A binder for this ECF-type sigma factor has to cover a helical surface of mixed chemistry. Leucine, valine, isoleucine and methionine side chains lie among charged and polar groups, so nonpolar surface must be buried without leaving those groups stranded away from water.

Target sequence: MSFESDLLAILPRLRRFAASLSRDRADADDLCQAALEKALRARDQWQPGTRLDSWMYRIMRNLWIDEGRSRQRAARTFAPEEAGEHVGHAGDRDVEAHVMLSDVDRAMHGLPDEQREAIALVLVEGLSYKEAAEVLDIPMGTLTSRLVRGRGALIELLGEAA

Starting minibinder, 83 residues: MSEDRRREAEALFRVAAVLAVQTPPESEFGRKLTRAIRHVAQLLPDFLRRQLDNLRDQREGDGGHADRIQEIIDLVEAAIAAA

Structure prediction before any mutation:
Amino acid sequence: MSFESDLLAILPRLRRFAASLSRDRADADDLCQAALEKALRARDQWQPGTRLDSWMYRIMRNLWIDEGRSRQRAARTFAPEEAGEHVGHAGDRDVEAHVMLSDVDRAMHGLPDEQREAIALVLVEGLSYKEAAEVLDIPMGTLTSRLVRGRGALIELLGEAA
Amino acid sequence: MSEDRRREAEALFRVAAVLAVQTPPESEFGRKLTRAIRHVAQLLPDFLRRQLDNLRDQREGDGGHADRIQEIIDLVEAAIAAA
Repeated sequence: MSFESDLLAILPRLRRFAASLSRDRADADDLCQAALEKALRARDQWQPGTRLDSWMYRIMRNLWIDEGRSRQRAARTFAPEEAGEHVGHAGDRDVEAHVMLSDVDRAMHGLPDEQREAIALVLVEGLSYKEAAEVLDIPMGTLTSRLVRGRGALIELLGEAA
Repeated sequence: MSEDRRREAEALFRVAAVLAVQTPPESEFGRKLTRAIRHVAQLLPDFLRRQLDNLRDQREGDGGHADRIQEIIDLVEAAIAAA
């Protein structure tokens, strides 16, 4: 189908990944929009037959890094406010599920950036370890180490390790 | 089921299955993860059936956790059968 149609089809996944990188919904929306604009301008750089979502995650992650450098140049310490938008709306059957996903989202923002992005790609977006390492442009051993540490930290934050 | 509910259930499974690899299954949190997997099996059994291939690939690639991943595979299969 068309490139634009394929891009729109994965938009919910792109928004989810943007939210995992940033702590603020407005920043996540801005990041997602910037990534879409860049992808449309650079569409000739995408190799047909490869995963469009992986290419977009790479674009989005690179934009996030560039924004992080700008924040540090402004001498601004990162002081995120939780968006507070709660998924725990009134589903009688799925209350426990909504609470767990909300808790995971909150706990992910307590992780160091490198662990959070690795967790988001593998756990949330379902990429293989190899694909995630390619998106992040890191060796496999580095990805594995980030995943092990990130999973351990999430388990501690969510479960109060027994 | 709505599209949003389906995506939420899929996300719940991915989170629960991956965290379960490093969570003692008898712990309070481990039991929550098991309940989450069973819950998704009731909502999306065809999705979980497809996830079995991914879990088997993970078992092959993560020798240090292969036994635990196999336990999760068994849990998923049992949950699908009960759903």

All structures are predicted, and every effect reflects a computed assessment of the interface rather than a measurement. The starting binder lays its first helix along the site, with support from its second. Each variant is made from and compared with the best design so far, called the reference.

The swap L12V leaves the modelled interface essentially unchanged. Leu12, in the binder's first helix, rests against target Ala97 and Met100, while valine keeps Ala97 and meets Leu101 instead. One nonpolar contact appears to substitute for another, and the reference retains leucine.

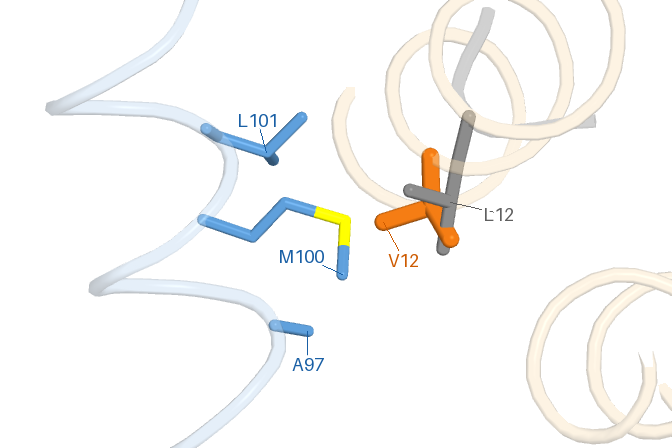
L12V beside target Ala97, Met100 and Leu101, with the old side chain in gray, the new one in orange and target residues in blue. Dashes in these pictures mark polar contacts in a single prediction; the description keeps to bonds found in a majority of the models.

T23Y is predicted to destabilize the complex. Thr23 sits in the loop after the binder's first helix and only grazes target Ile155. The tyrosine variant cannot be placed reliably, so poor accommodation of the larger ring is only a possible explanation. Threonine stays.

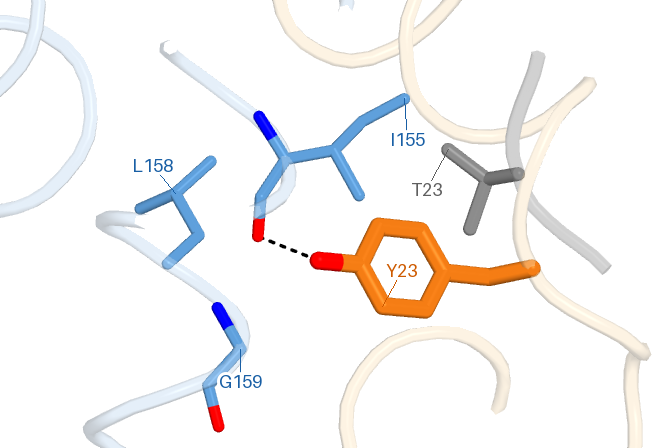
T23Y near target Ile155, Leu158 and Gly159.

With R35N and D62E together, the modelled interface improves. In the binder's second helix, Arg35 forms a salt bridge with target Glu96, whereas asparagine finds no lasting partner. Binder loop residue Asp62 only brushes target Tyr129, but glutamate hydrogen-bonds to it, lies against Thr144 and forms a salt bridge with Arg151. The reach of an extra methylene plausibly outweighs the lost ion pair, although neither swap is tested alone. Both enter the reference.

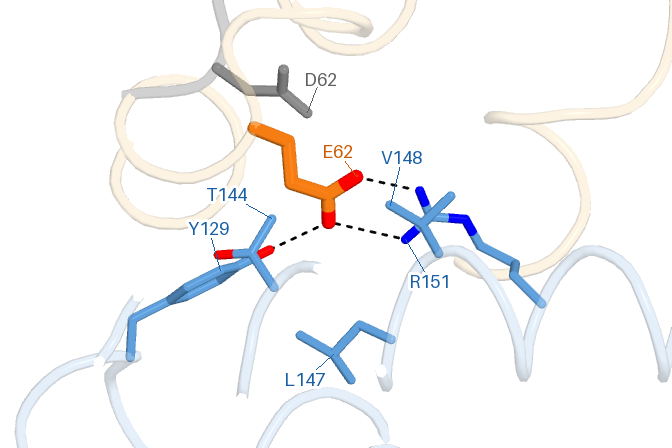
D62E with target Tyr129, Thr144, Val148 and Arg151.

D57E makes no appreciable difference to predicted stability. Asp57, in the binder's third helix, has no persistent contact, and glutamate merely skims target Ser128 and Lys130. The added length seems to yield no firm interaction here, and the swap is not kept.

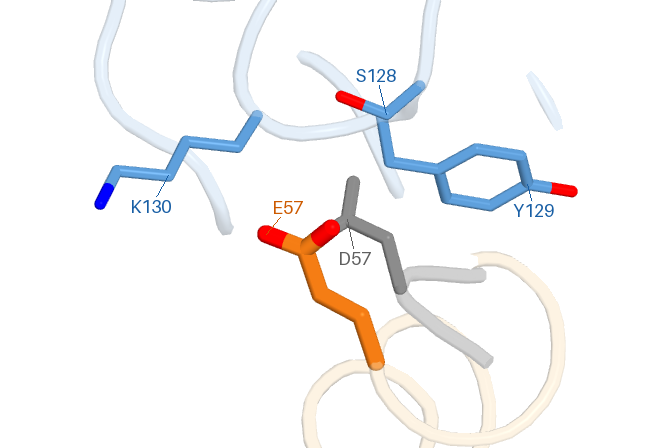
D57E near target Ser128, Tyr129 and Lys130.

The L19Y variant is expected to be a much weaker binder. Leu19, in the binder's first helix, nestles against target Leu154 and Ile155. No dependable arrangement emerges with tyrosine, whose bulk and hydroxyl may suit this aliphatic patch poorly. The reference keeps leucine.

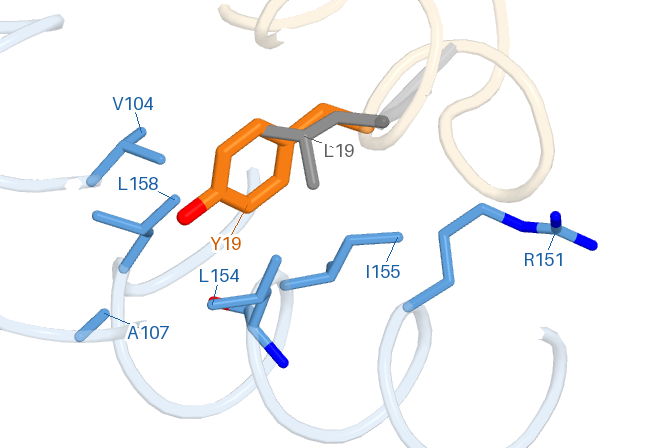
L19Y, laid onto the pose of the reference, among target Val104, Arg151, Leu154, Ile155 and Leu158.

Combining L19V with L33M is predicted to destabilize the complex severely. In the reference, binder Leu19 meets target Leu154 and Ile155, and Leu33 in the binder's second helix covers target Met100. The variant's contacts are too uncertain to describe. Valine may be too short or methionine too flexible, but this pair cannot separate the effects, and neither swap is retained.

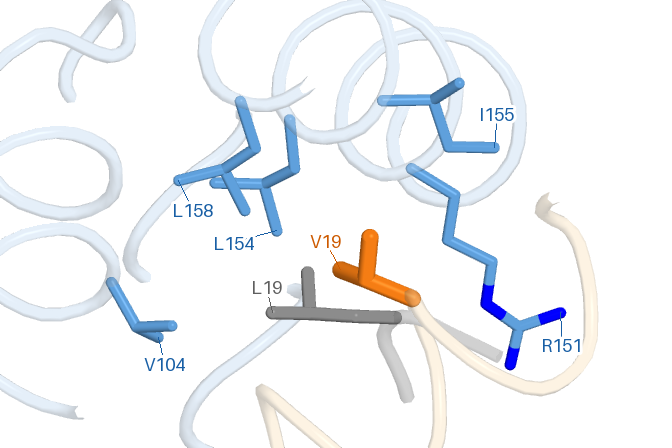
L19V with target Val104, Leu154, Ile155 and Leu158.

Under Q22M and G61N, the modelled interface deteriorates sharply. Gln22, at the end of the binder's first helix, lies against target Val148 and Arg151, hydrogen-bonding to Arg151 and to the Val148 backbone. Gly61, in the binder's third helix, just reaches target Thr144. The variant has no trustworthy bound geometry. Methionine cannot replace the amide's hydrogen bonds, and asparagine adds bulk where glycine has none, so either could be responsible. Both are dropped.

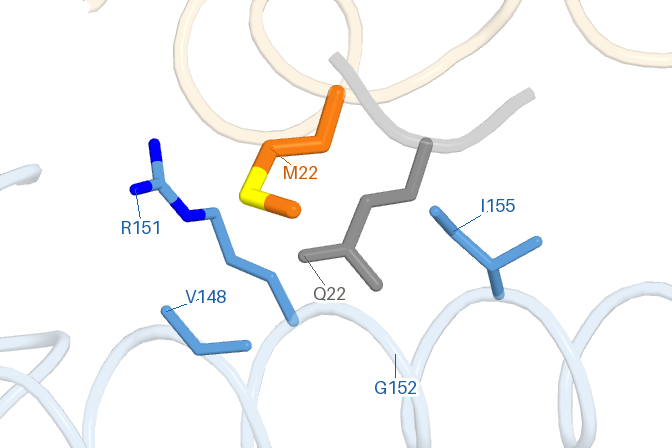
Q22M beside target Val148, Arg151, Gly152 and Ile155.

A11E is predicted to stabilize the complex. Alanine and glutamate at this position in the binder's first helix both touch target Leu101, and nearby binder Val15 gains contact with target Leu123. The helix may settle more closely, although the contacts of Glu11 itself do not explain the gain. This variant becomes the reference.

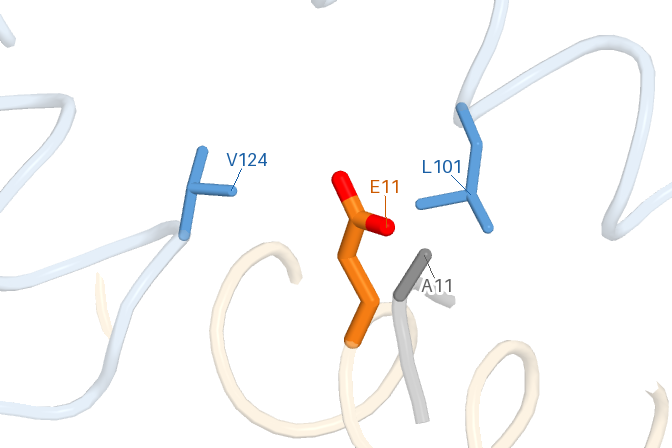
A11E with target Leu101 and Val124.

A far weaker binder is expected from L12W. Binder Leu12 now rests on target Ala97 and Leu101, while tryptophan contacts Ala97 and Met100. That change of partners is an unlikely cause on its own, since leucine has the same neighbours in the starting design. Given the earlier tolerance of valine, the indole is probably too large for this spot. Leucine remains.

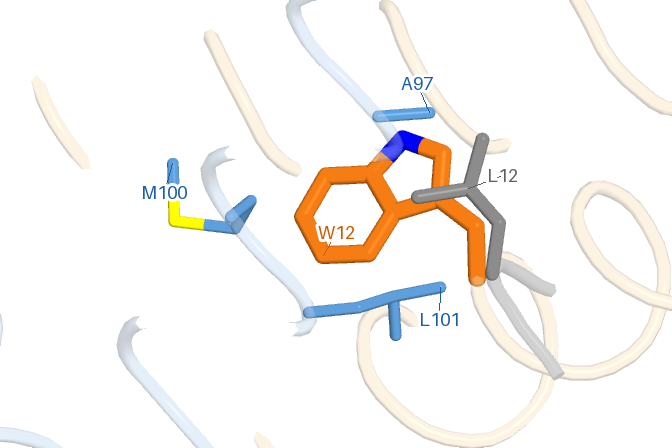
L12W beside target Ala97, Met100 and Leu101.

Pairing L12T with Q22M makes the modelled interface deteriorate greatly. In the reference, binder Leu12 contacts target Ala97 and Leu101, and binder Gln22 hydrogen-bonds to target Arg151 and the Val148 backbone. Neither replacement can be located with confidence. Q22M is common to both strongly unfavorable pairs involving this position, which casts suspicion on it, but threonine also brings a hydroxyl to a nonpolar patch. The reference is unchanged.

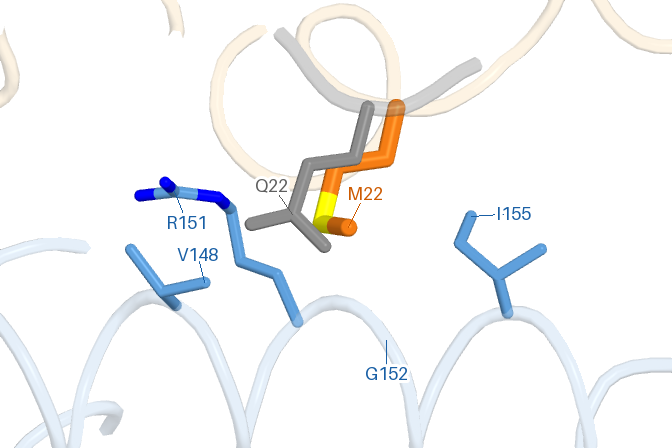
Q22M with target Val148, Arg151, Gly152 and Ile155.

F29K is predicted to destabilize the complex markedly. Phe29, in the binder's second helix, leans on target Leu158 and Glu160, whereas lysine hydrogen-bonds to the backbone of target Ile155. Elsewhere, binder Leu12, Arg14 and His39 lose their packing against target Leu101, Leu123 and Arg93, respectively, while binder Val15 gains target Met100. The hydrogen bond apparently cannot compensate for the ring's nonpolar surface, and the binder seems to shift. Phenylalanine is retained.

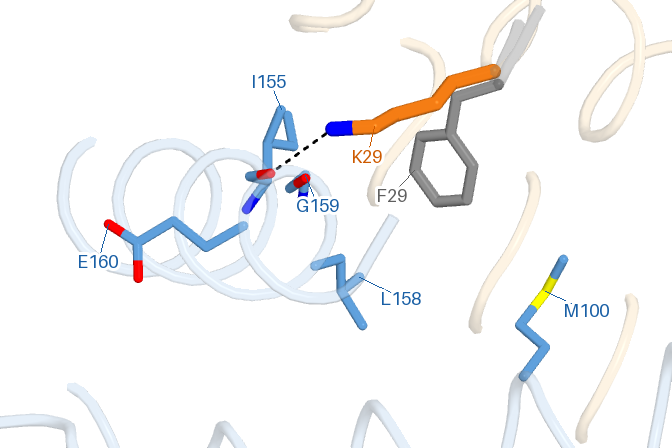
F29K near target Met100, Ile155, Leu158 and Glu160.

The V18F variant is expected to be a much stronger binder. Val18, in the binder's first helix, touches target Leu123 and Arg151. Phenylalanine keeps these and extends to Ile119 and Leu147, suggesting that it fills a hydrophobic recess that valine leaves partly empty. Binder Glu11 also gains contact with target Val124. Binder Gln22 and Gln58 lose their hydrogen bonds to the target's Val148 backbone and Tyr129, respectively, and binder Glu62 no longer packs against Tyr129. Deeper burial appears to outweigh those losses, and V18F joins the reference.

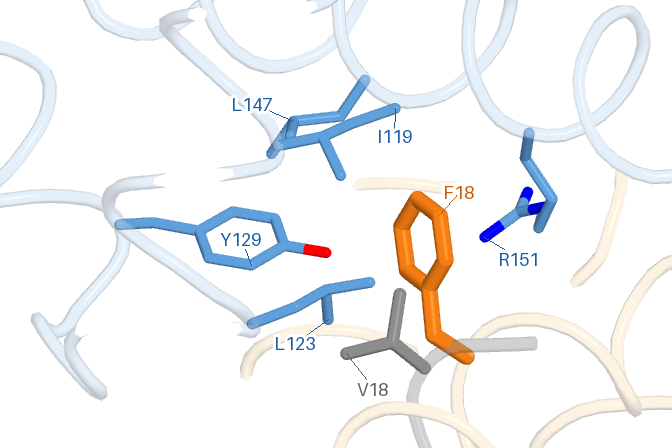
V18F among target Ile119, Leu123, Tyr129, Leu147 and Arg151.

Predicted stability is about the same after V15I. Val15, in the binder's first helix, contacts target Leu101, Val104 and Leu123, and isoleucine keeps Val104 and Leu123. The extra carbon seems to be accommodated without benefit, so valine stays.

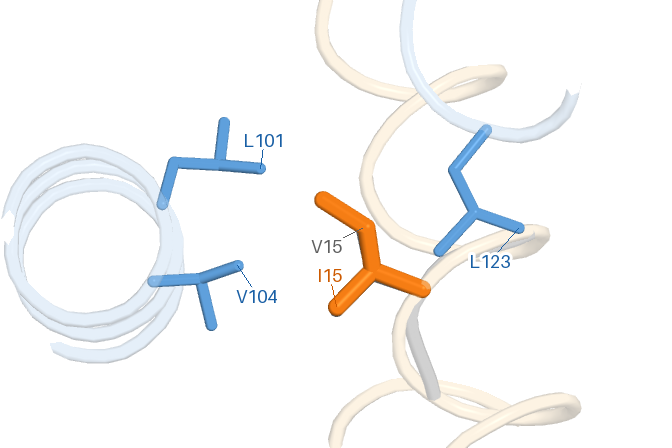
V15I with target Leu101, Val104 and Leu123.

With L33M alone, the modelled interface holds steady. Either side chain in the binder's second helix covers target Met100, although binder Leu12 loses contact with target Leu101. This tolerance points to L19V as the likelier cause of the earlier pair's decline, with the caveat that the reference has since changed. The swap is not carried forward.

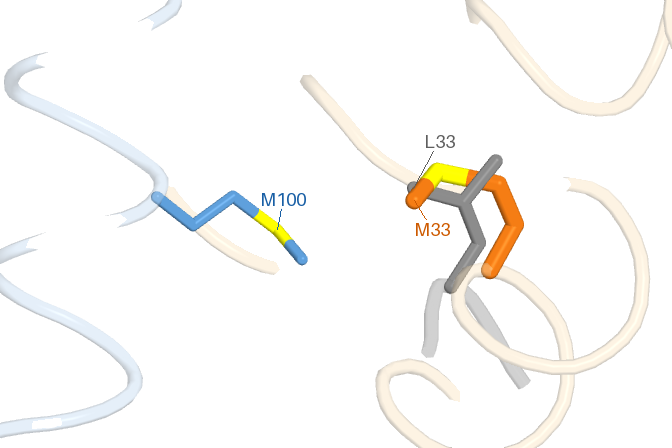
L33M beside target Met100.

F18M is expected to give a weaker binder. Methionine at this binder position preserves contact with target Leu123 and Arg151 and picks up Val122, but it gives up the Ile119 and Leu147 contacts of phenylalanine. A flexible chain probably fills the recess less well than a broad, rigid ring. Phe18 remains.

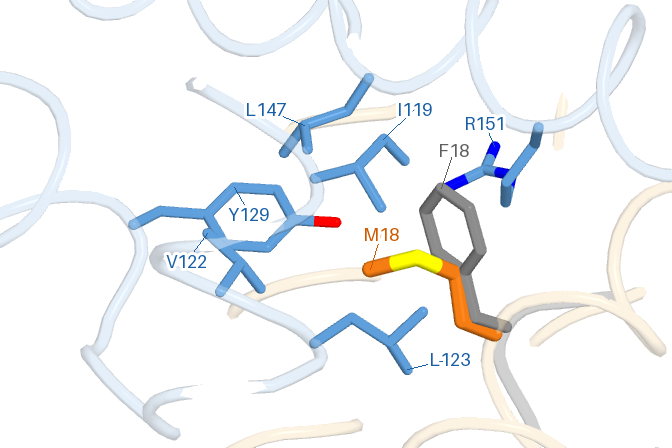
F18M among target Ile119, Val122, Leu123, Leu147 and Arg151.

The best design of the series carries A11E, V18F, R35N and D62E. Its interface is modelled with confidence, and it is expected to be a much stronger binder than the starting design.

Final sequence: MSEDRRREAEELFRVAAFLAVQTPPESEFGRKLTNAIRHVAQLLPDFLRRQLDNLRDQREGEGGHADRIQEIIDLVEAAIAAA

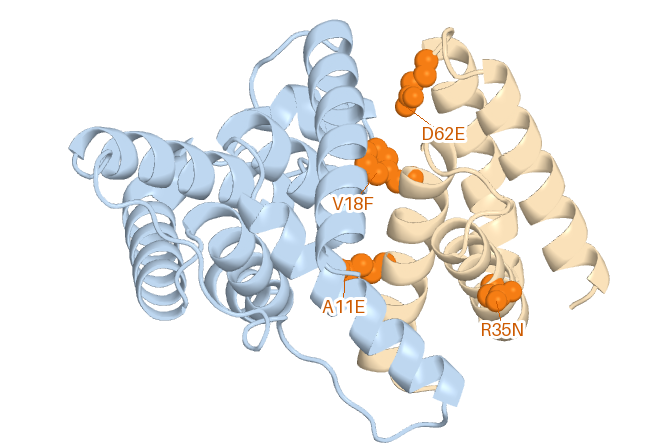
The whole final complex, with the target in pale blue, the binder in pale orange and side chains that differ from the start as orange spheres.

For this target, the predictions favor a nonpolar face on the binder's first helix, sized position by position. Phenylalanine is preferred at 18, where it reaches target Ile119 and Leu147, and leucine at 19, against target Leu154. Position 12 accepts leucine or valine near target Ala97, and position 15 accepts valine or isoleucine against target Val104 and Leu123. On the binder's second helix, phenylalanine at 29 covers target Leu158, and leucine or methionine at 33 covers target Met100.

Around this core, the favored design pairs polar side chains with the target's arginines. Binder Glu11 forms a salt bridge with target Arg16 in the final model, while binder Gln22 and Glu62 engage target Arg151, although the evidence for positions 22 and 62 comes only from paired swaps. The predictions argue against tryptophan at 12, tyrosine at 19 or 23, lysine at 29 and loss of the ring at 18, and less certainly against valine at 19 and methionine at 22.